Student: The target is glycine cleavage system protein H from an unclassified Thermoplasmata organism: MTIIEGYNFPEDLYYHKDHAWAKIESDGNIRAGINDFYLKSADEITYIDLPFEDDEVIQGETCARIQSSKWIGKFVSPISGVIIKANLDLELNSTILNKSPYDKGWIIIIKPSNLKQELKNLFKVDNLRPWLKKEIEKAEKNKK

The starting binder is a nanobody, numbered sequentially along its chain: EVQLVESGGGLVQAGGSLRLSCVASGIIVEEHFIAWYRQPPGNERDWVATIWEDKLYYADSVKGRFTVSRDNAKNTLYLQMNSLEPEDTATYYCWDLFDQIWGQGTLVTVSS

This is the structural model for those sequences.
Amino acid sequence: MTIIEGYNFPEDLYYHKDHAWAKIESDGNIRAGINDFYLKSADEITYIDLPFEDDEVIQGETCARIQSSKWIGKFVSPISGVIIKANLDLELNSTILNKSPYDKGWIIIIKPSNLKQELKNLFKVDNLRPWLKKEIEKAEKNKK
Amino acid sequence: EVQLVESGGGLVQAGGSLRLSCVASGIIVEEHFIAWYRQPPGNERDWVATIWEDKLYYADSVKGRFTVSRDNAKNTLYLQMNSLEPEDTATYYCWDLFDQIWGQGTLVTVSS
């Protein structure tokens, strides 16, 4: 795993600017969740309102709402498609998101509908640092 | 136009081997996520194996018996199938995730 600006960003993932990650699974479906930076900024997640199987999602649009000890946030889909699975363990224990954002803390699995074009809108570890620096700067300003 | 053409299927006795080919045009296979699927008679398509960025993935049912490889000069993927069993009987397809294109398939029949 790769540490960038103090946050964990695995090399095998794609990252959306609104803090979702996407993993291309071996069968071509897309696993998605929330990155380490967002979750550390949010502190303890207390609730997530999961979407349903068969819901359509659009890249960059909110598909779940989350609550943390600090504020109400969102989970955007990193890729357009149809949800084929949602992680029901998060309804039982939302802190899995904080403890295991890239493994047990996955949120949805998507059958993609426009993947080729939409990957162009996502970051990889080798090009996300300027974006992450700006996000850290925004977070510091909001504390004032 | 993106096309994938499978070949190498046929009739083989149990315990035998076959090598399938997937020749691509309109894409560079090294740059794409390419998978092998198979459809047994009367059943849905099942994932078999994938090659993506130097990584190889296999379904549990074929691990140790099947090998995926790529010849970039020929823009071709191969599926080497060893120790074939009657349950391996299926039409085998290659699939390009990024263009969501299937090949026409090649039939493999494994007799006892």

How does it sit?

Tutor: All structures and binding effects here are computed predictions, not measurements. The nanobody cups the target's Ser26–Asp27 loop. Its Trp47 and Thr50 hydrogen-bond to the backbone of Ser26, and its Tyr37 to that of Asp27. Phe33 in CDR1 covers the loop and the flanking strand residues Ile24 and Gly28, while Tyr57 in CDR2 leans on Ser26. In CDR3, Trp95 and Leu97 meet Gly28, and Leu97, Phe98 and Asp99 reach the target helix carrying Leu115, Lys116 and Leu119.

Each round edits the binder, working from the best design so far, the reference.

Student: The first edit is Lys55Tyr, at a CDR2 residue with no lasting target contact. Should we expect a downgrade?

Tutor: Yes, a large predicted downgrade, with no reliable placement on the target. Lysine's charge may suit the nearby acidic target residues, but the contacts don't explain the result.

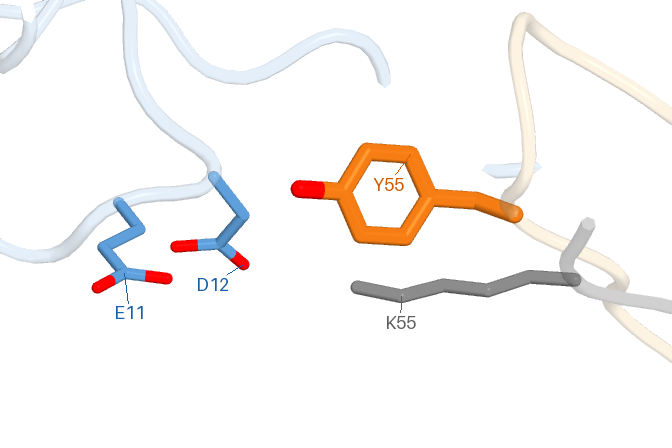
Lys55Tyr near target Glu11 and Asp12, with the old side chain gray, the new one orange and target residues blue. The close-ups each come from a single predicted structure, whose polar contacts are dashed; the text follows the consensus of the predictions, so the two can differ.

Student: Next come Phe33Tyr, Phe98Leu and Asp99Asn. Phe33 covers the target loop, Phe98 lies against Leu115, Lys116 and Leu119, and Asp99 forms a salt bridge with Lys116. Do they compromise binding?

Tutor: Severely, by prediction, and the complex becomes uncertain. An added hydroxyl, a smaller hydrophobe and a lost charge could each contribute, but we can't separate them.

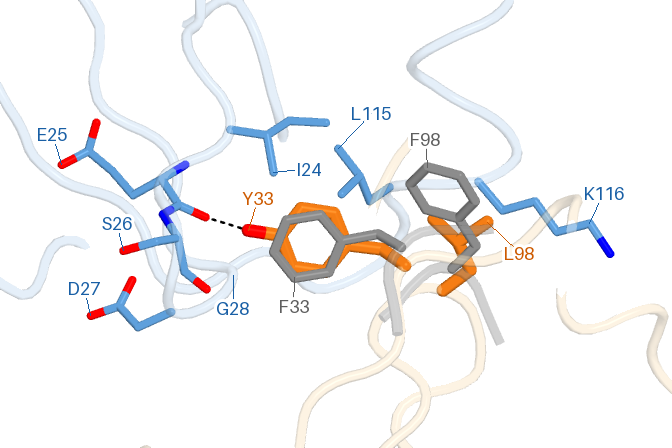
Phe33Tyr and Phe98Leu with target Ile24 through Gly28, Leu115 and Lys116.

Student: What happens with Phe98Glu alone, replacing that ring against the helix?

Tutor: Predicted binding deteriorates sharply, and no convincing pose emerges. Although Lys116 is close, a carboxylate probably makes a poor neighbor for the target's two leucines.

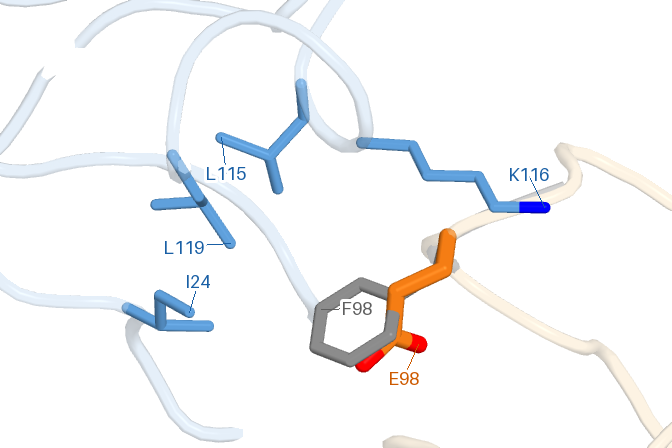
Phe98Glu laid onto the earlier pose, with target Ile24, Leu115, Lys116 and Leu119.

Student: Tyr57Asp replaces the ring leaning on Ser26. If built, would it beat the reference?

Tutor: Probably not; they are predicted to be about even. The aspartate hydrogen-bonds to Ser26, perhaps making up for the lost packing. The reference stays.

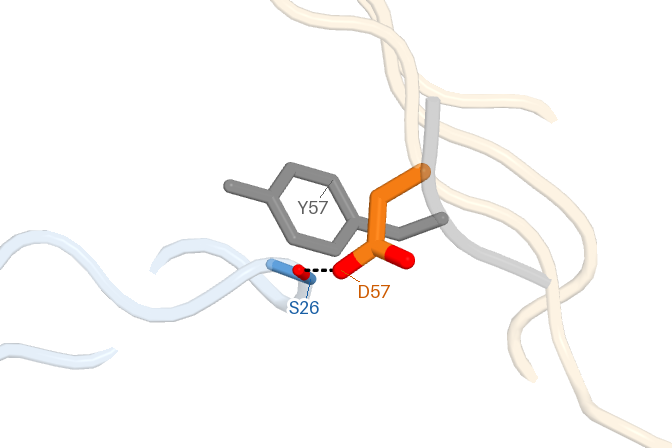
Tyr57Asp beside target Ser26.

Student: Glu31Thr changes a CDR1 residue with no regular hold on the target. What's the verdict?

Tutor: Favorable: binding is predicted to be stronger, so this becomes the reference. Thr31 makes no steady contact either, and Phe98 actually loosens from Lys116 and Leu119. The contacts don't account for the gain, though shedding negative charge might help against an acidic target.

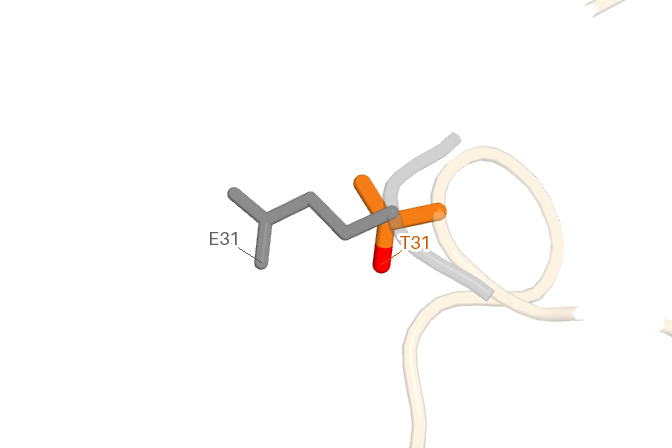
Glu31Thr, with no target residue close enough to draw.

Student: Now Phe33Leu, Leu97Ile and Gln100His. Phe33 covers the loop, Leu97 rests against Gly28 and Leu115, and Gln100 grazes target Pro112. What is the impact?

Tutor: Predicted binding strength drops steeply, leaving no dependable arrangement. Reshaping two central hydrophobic side chains may spoil the fit, but no single edit can be blamed.

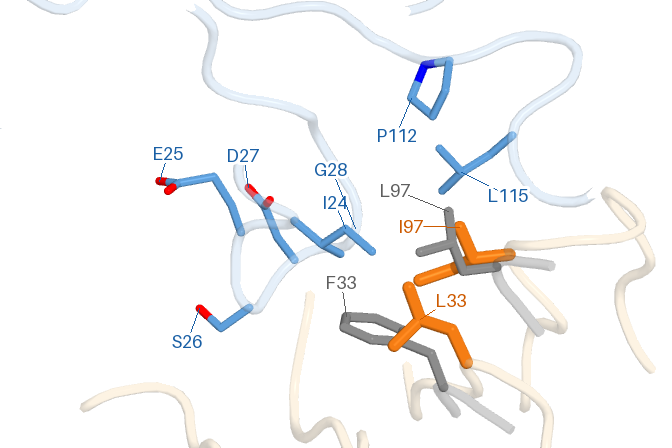
Phe33Leu and Leu97Ile with target Ile24 through Gly28, Pro112 and Leu115.

Student: Take Leu97Ile with Phe98Met. Leu97 spans Gly28 and Leu115, while Phe98 now only brushes Ile24 and the helix. Is that a downgrade?

Tutor: Yes, a large one in the prediction, and the docking is unresolved. Both replacements are hydrophobic, so shape may be the issue. Isoleucine branches closer to the backbone than leucine and appears in both this round and the last, which makes it a suspect without proving anything.

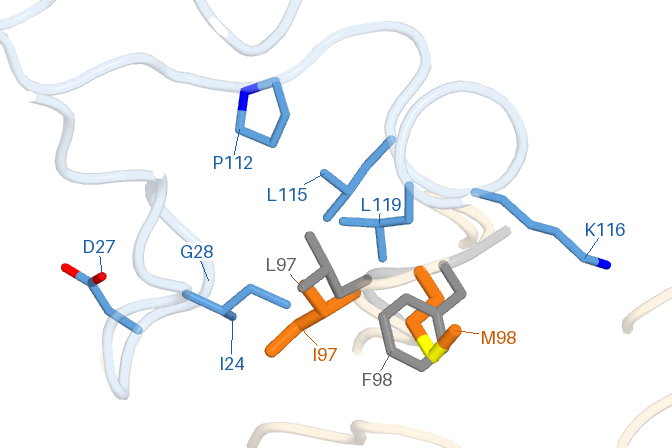
Leu97Ile and Phe98Met laid onto the earlier pose, with target Ile24, Gly28, Leu115, Lys116 and Leu119.

Student: Does Leu97Asp, at that same contact with Gly28 and Leu115, compromise binding?

Tutor: Yes, predicted binding suffers greatly, with no credible pose. Burying a charge against glycine and leucine likely costs hydration without offering a partner in return.

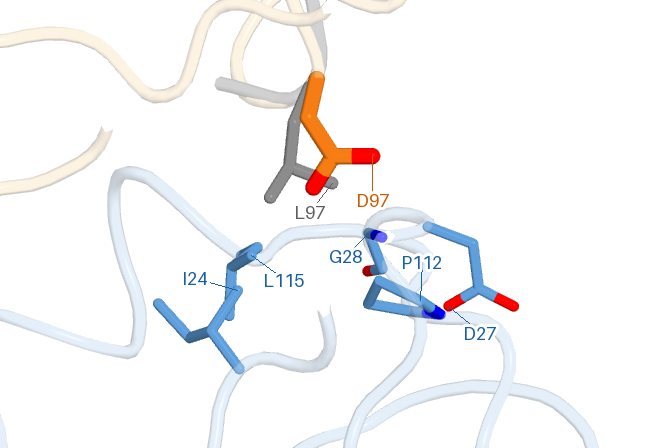
Leu97Asp with target Ile24, Asp27, Gly28, Pro112 and Leu115.

Student: What happens with Phe33Asp, Tyr57Asp and Phe98Glu? The old rings cover the loop, lean on Ser26 and skim the helix, respectively.

Tutor: Modelled binding deteriorates badly, and the binder finds no settled position. Tyr57Asp was tolerated alone, whereas Phe98Glu was very damaging, so the latter may be enough. An acid at 33, near target Asp27, could add repulsion.

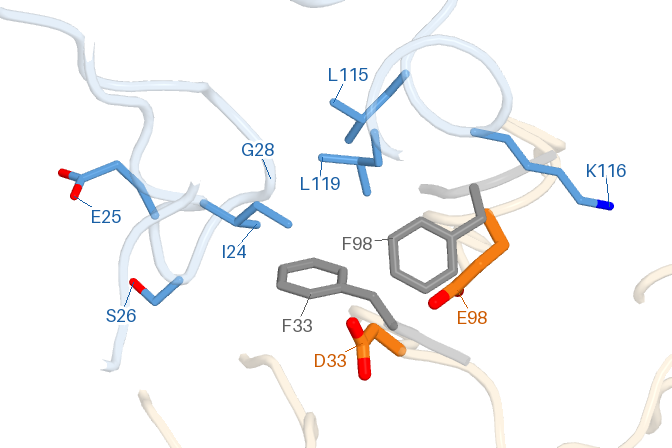
Phe33Asp and Phe98Glu laid onto the earlier pose, with target Ile24, Ser26, Gly28, Leu115, Lys116 and Leu119.

Student: Consider Glu30Ser, Tyr57Arg and Asp99Asn. Glu30 has no stable contact, Tyr57 meets Ser26, and Asp99 pairs with Lys116. Would this beat the reference?

Tutor: Probably not; it is predicted to fall short. Ser30 stays unengaged, Arg57 hydrogen-bonds to Ser26, and Asn99 loses the salt bridge. Elsewhere, binder Glu53 gains a hydrogen bond to target Tyr14, Trp95 meets Asp27, and Phe98 regains Lys116. However, Phe33 slips off Asp27 and Gly28, and Trp47 off Asp27. The missing charge pair and shifted grip plausibly outweigh the additions.

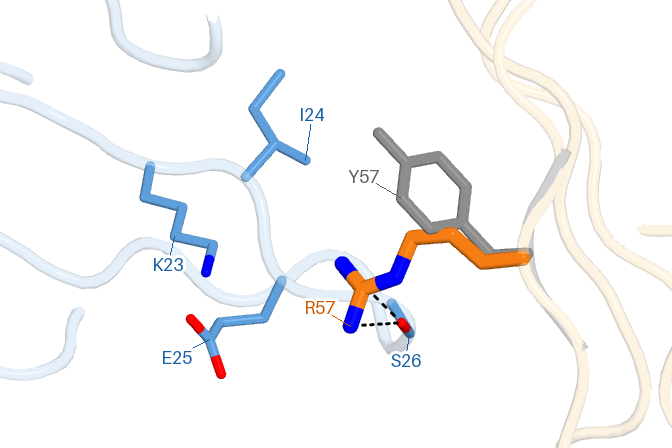
Tyr57Arg, with the old binder laid onto the new pose, beside target Lys23 through Ser26.

Student: Tyr57Gly removes the side chain resting on Ser26 altogether. What's the verdict?

Tutor: Indifferent: no real change is predicted, and the reference stays. Glycine hardly reaches Ser26, suggesting that the tyrosine ring contributes little.

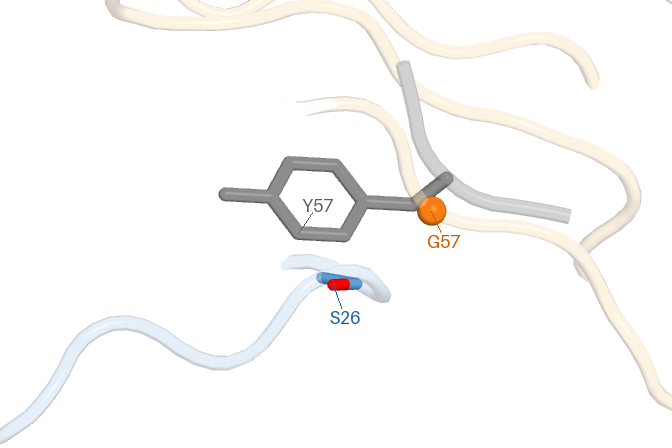
Tyr57Gly beside target Ser26.

Student: What is the impact of His32Ser with Tyr57His? His32, in CDR1, has no persistent contact, and Tyr57 still leans on Ser26.

Tutor: Predicted binding strength increases, and both edits join the reference. Ser32 makes no steady contact, but His57 both nestles against Ser26 and hydrogen-bonds to it. Phe98 also settles against Ile24, Lys116 and Leu119. A small polar ring may suit the serine by offering both kinds of interaction, though Ser32 could be helping through loop shape.

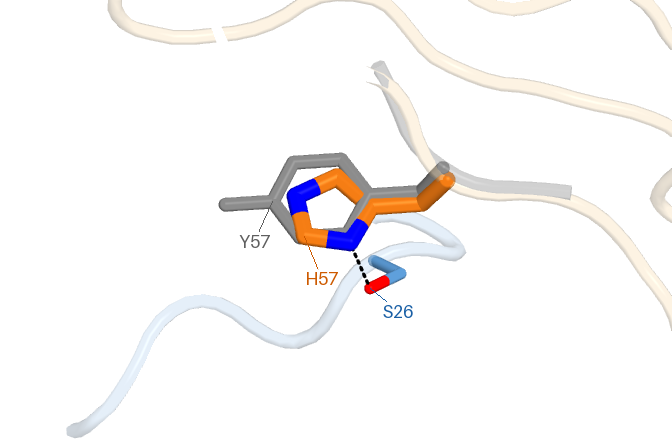
Tyr57His beside target Ser26.

Student: Next are Val29Leu, Asp54Gly and Phe98Met. Val29 in CDR1 and Asp54 in CDR2 have no consistent contacts, while Phe98 lies against Ile24, Leu115, Lys116 and Leu119. Is this a downgrade?

Tutor: No, a predicted upgrade, and all three carry forward. Leu29 and Gly54 remain unengaged. Met98 keeps the helix contacts without Ile24, and Phe33 lets go of Asp27. Flexible methionine may mold to the helix, or the other edits may help indirectly. Since methionine is acceptable here, suspicion about the earlier pair shifts further toward Leu97Ile.

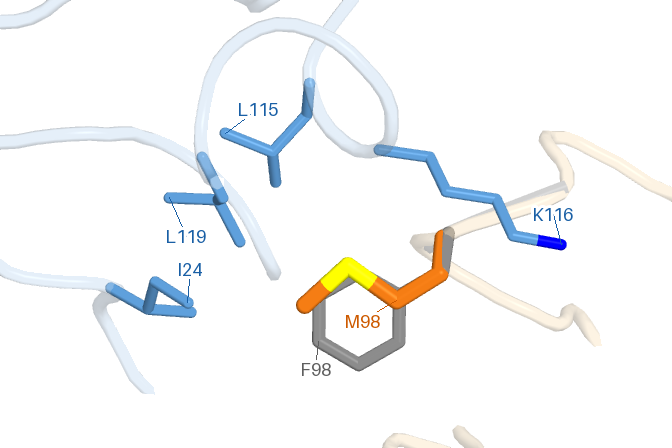
Phe98Met with target Ile24, Leu115, Lys116 and Leu119.

Student: Does Leu97Val, shortening the residue against Gly28 and Leu115, compromise binding?

Tutor: Yes, heavily, according to the prediction. Valine keeps Gly28 but loses Leu115. Gln100 settles against Pro112, while Trp47 loses its hydrogen bond to the Ser26 backbone. Leucine's reach seems to tie the loop and helix contacts together.

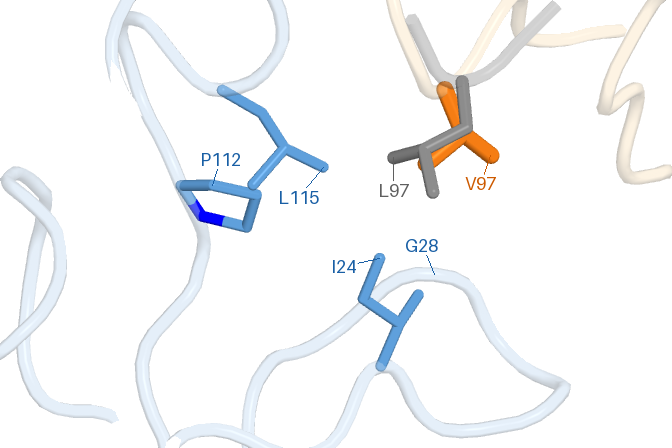
Leu97Val with target Ile24, Gly28, Pro112 and Leu115.

Student: What happens with Phe33Met, where the ring now covers Ile24, Ser26 and Gly28?

Tutor: Binding is expected to deteriorate greatly, and no trustworthy pose remains. Gly28 has no side chain, so this surface may need a broad, flat cover that methionine can't supply.

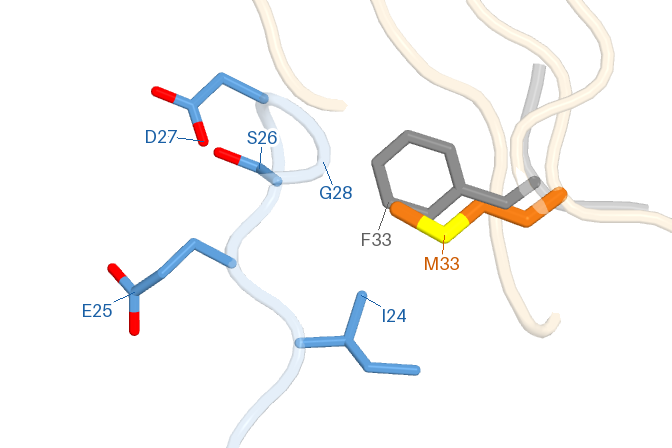
Phe33Met with target Ile24 through Gly28.

Student: Asp99Tyr replaces the salt-bridge partner of Lys116. If built, would it beat the reference?

Tutor: Probably not; the prediction puts it behind. Tyrosine lies against Lys116, and Phe33 recovers Asp27, but that packing apparently doesn't repay the lost charge pair.

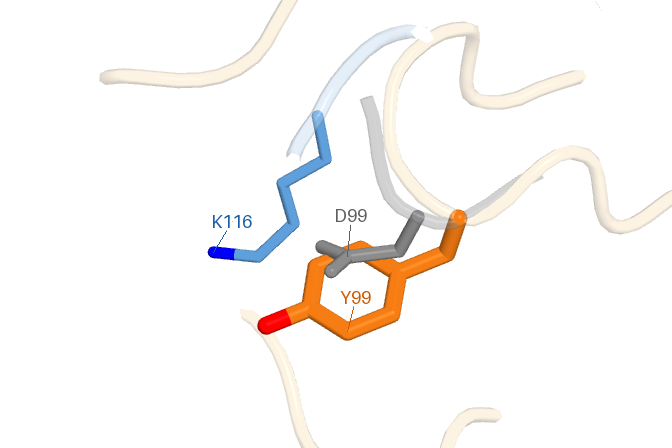
Asp99Tyr beside target Lys116.

Student: Leu97Tyr puts a ring where leucine meets Gly28 and Leu115. What's the verdict?

Tutor: Unfavorable: much weaker predicted binding, with no well-defined complex. Tyrosine is probably too bulky. Given the shorter and charged replacements too, this spot appears to demand both leucine's shape and its nonpolar character.

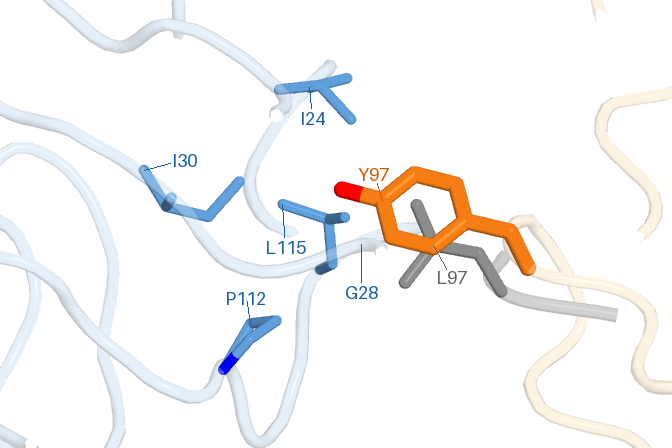
Leu97Tyr with target Ile24, Gly28, Ile30, Pro112 and Leu115.

Student: What is the impact of Phe33Leu with Asp99Ser? Phe33 covers Ile24, Ser26 and Gly28, and Asp99 pairs with Lys116.

Tutor: Computed binding strength falls sharply, and the placement is unreliable. Other designs lost the salt bridge and still docked, whereas none lacking Phe33 did so convincingly. That points toward Phe33Leu, although this pair doesn't isolate it.

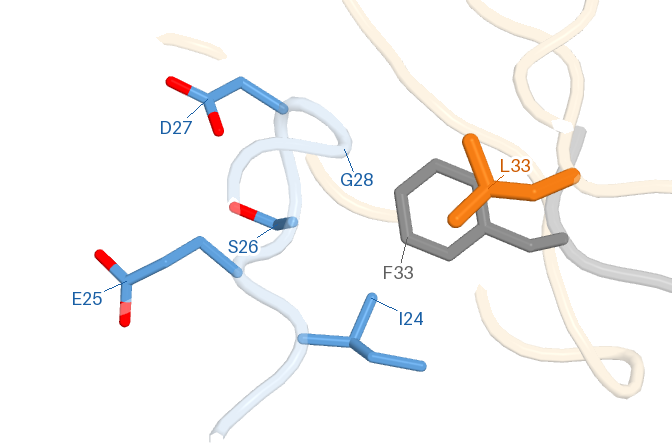
Phe33Leu with target Ile24 through Gly28.

Student: Which design is best overall?

Tutor: The one carrying Val29Leu, Glu31Thr, His32Ser, Asp54Gly, Tyr57His and Phe98Met. Its modelled interface is confident, and its predicted binding is far better than the start's: EVQLVESGGGLVQAGGSLRLSCVASGIILETSFIAWYRQPPGNERDWVATIWEGKLHYADSVKGRFTVSRDNAKNTLYLQMNSLEPEDTATYYCWDLMDQIWGQGTLVTVSS

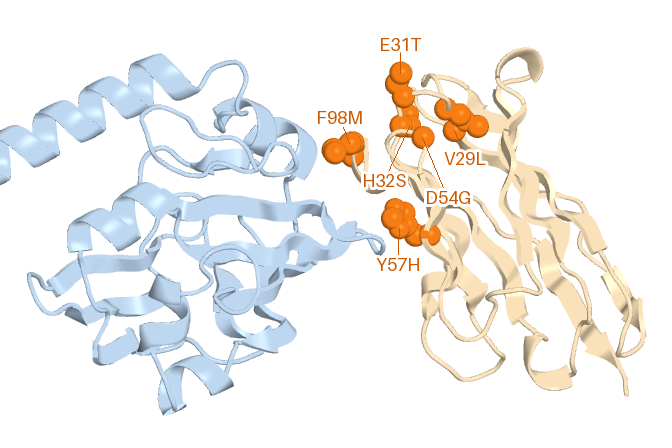
The final complex, with the target pale blue, the binder pale orange and side chains that differ from the start as orange spheres.

Student: So what does this target want from a binder?

Tutor: The predictions favor a close grip on its Ser26–Asp27 loop and neighboring helix. On the binder, keep Phe33 as a flat cover over Ile24, Ser26 and Gly28, and Leu97 between Gly28 and Leu115. Position 98 needs a hydrophobe along the helix, with methionine or phenylalanine both serving, and Asp99 supplies the charge partner for Lys116. Tyr37, Trp47 and Thr50 hold the loop's backbone while Trp95 meets Gly28, though none of these was varied.

Position 57 is forgiving, with histidine against Ser26 in the best design. Gains also accompanied edits outside the contact surface, of which only Glu31Thr was isolated. Such positions aren't automatically safe, as Lys55Tyr shows.

The predictions argue against acids at 97 or 98, resizing Leu97, replacing Phe33, and giving up the salt bridge at 99.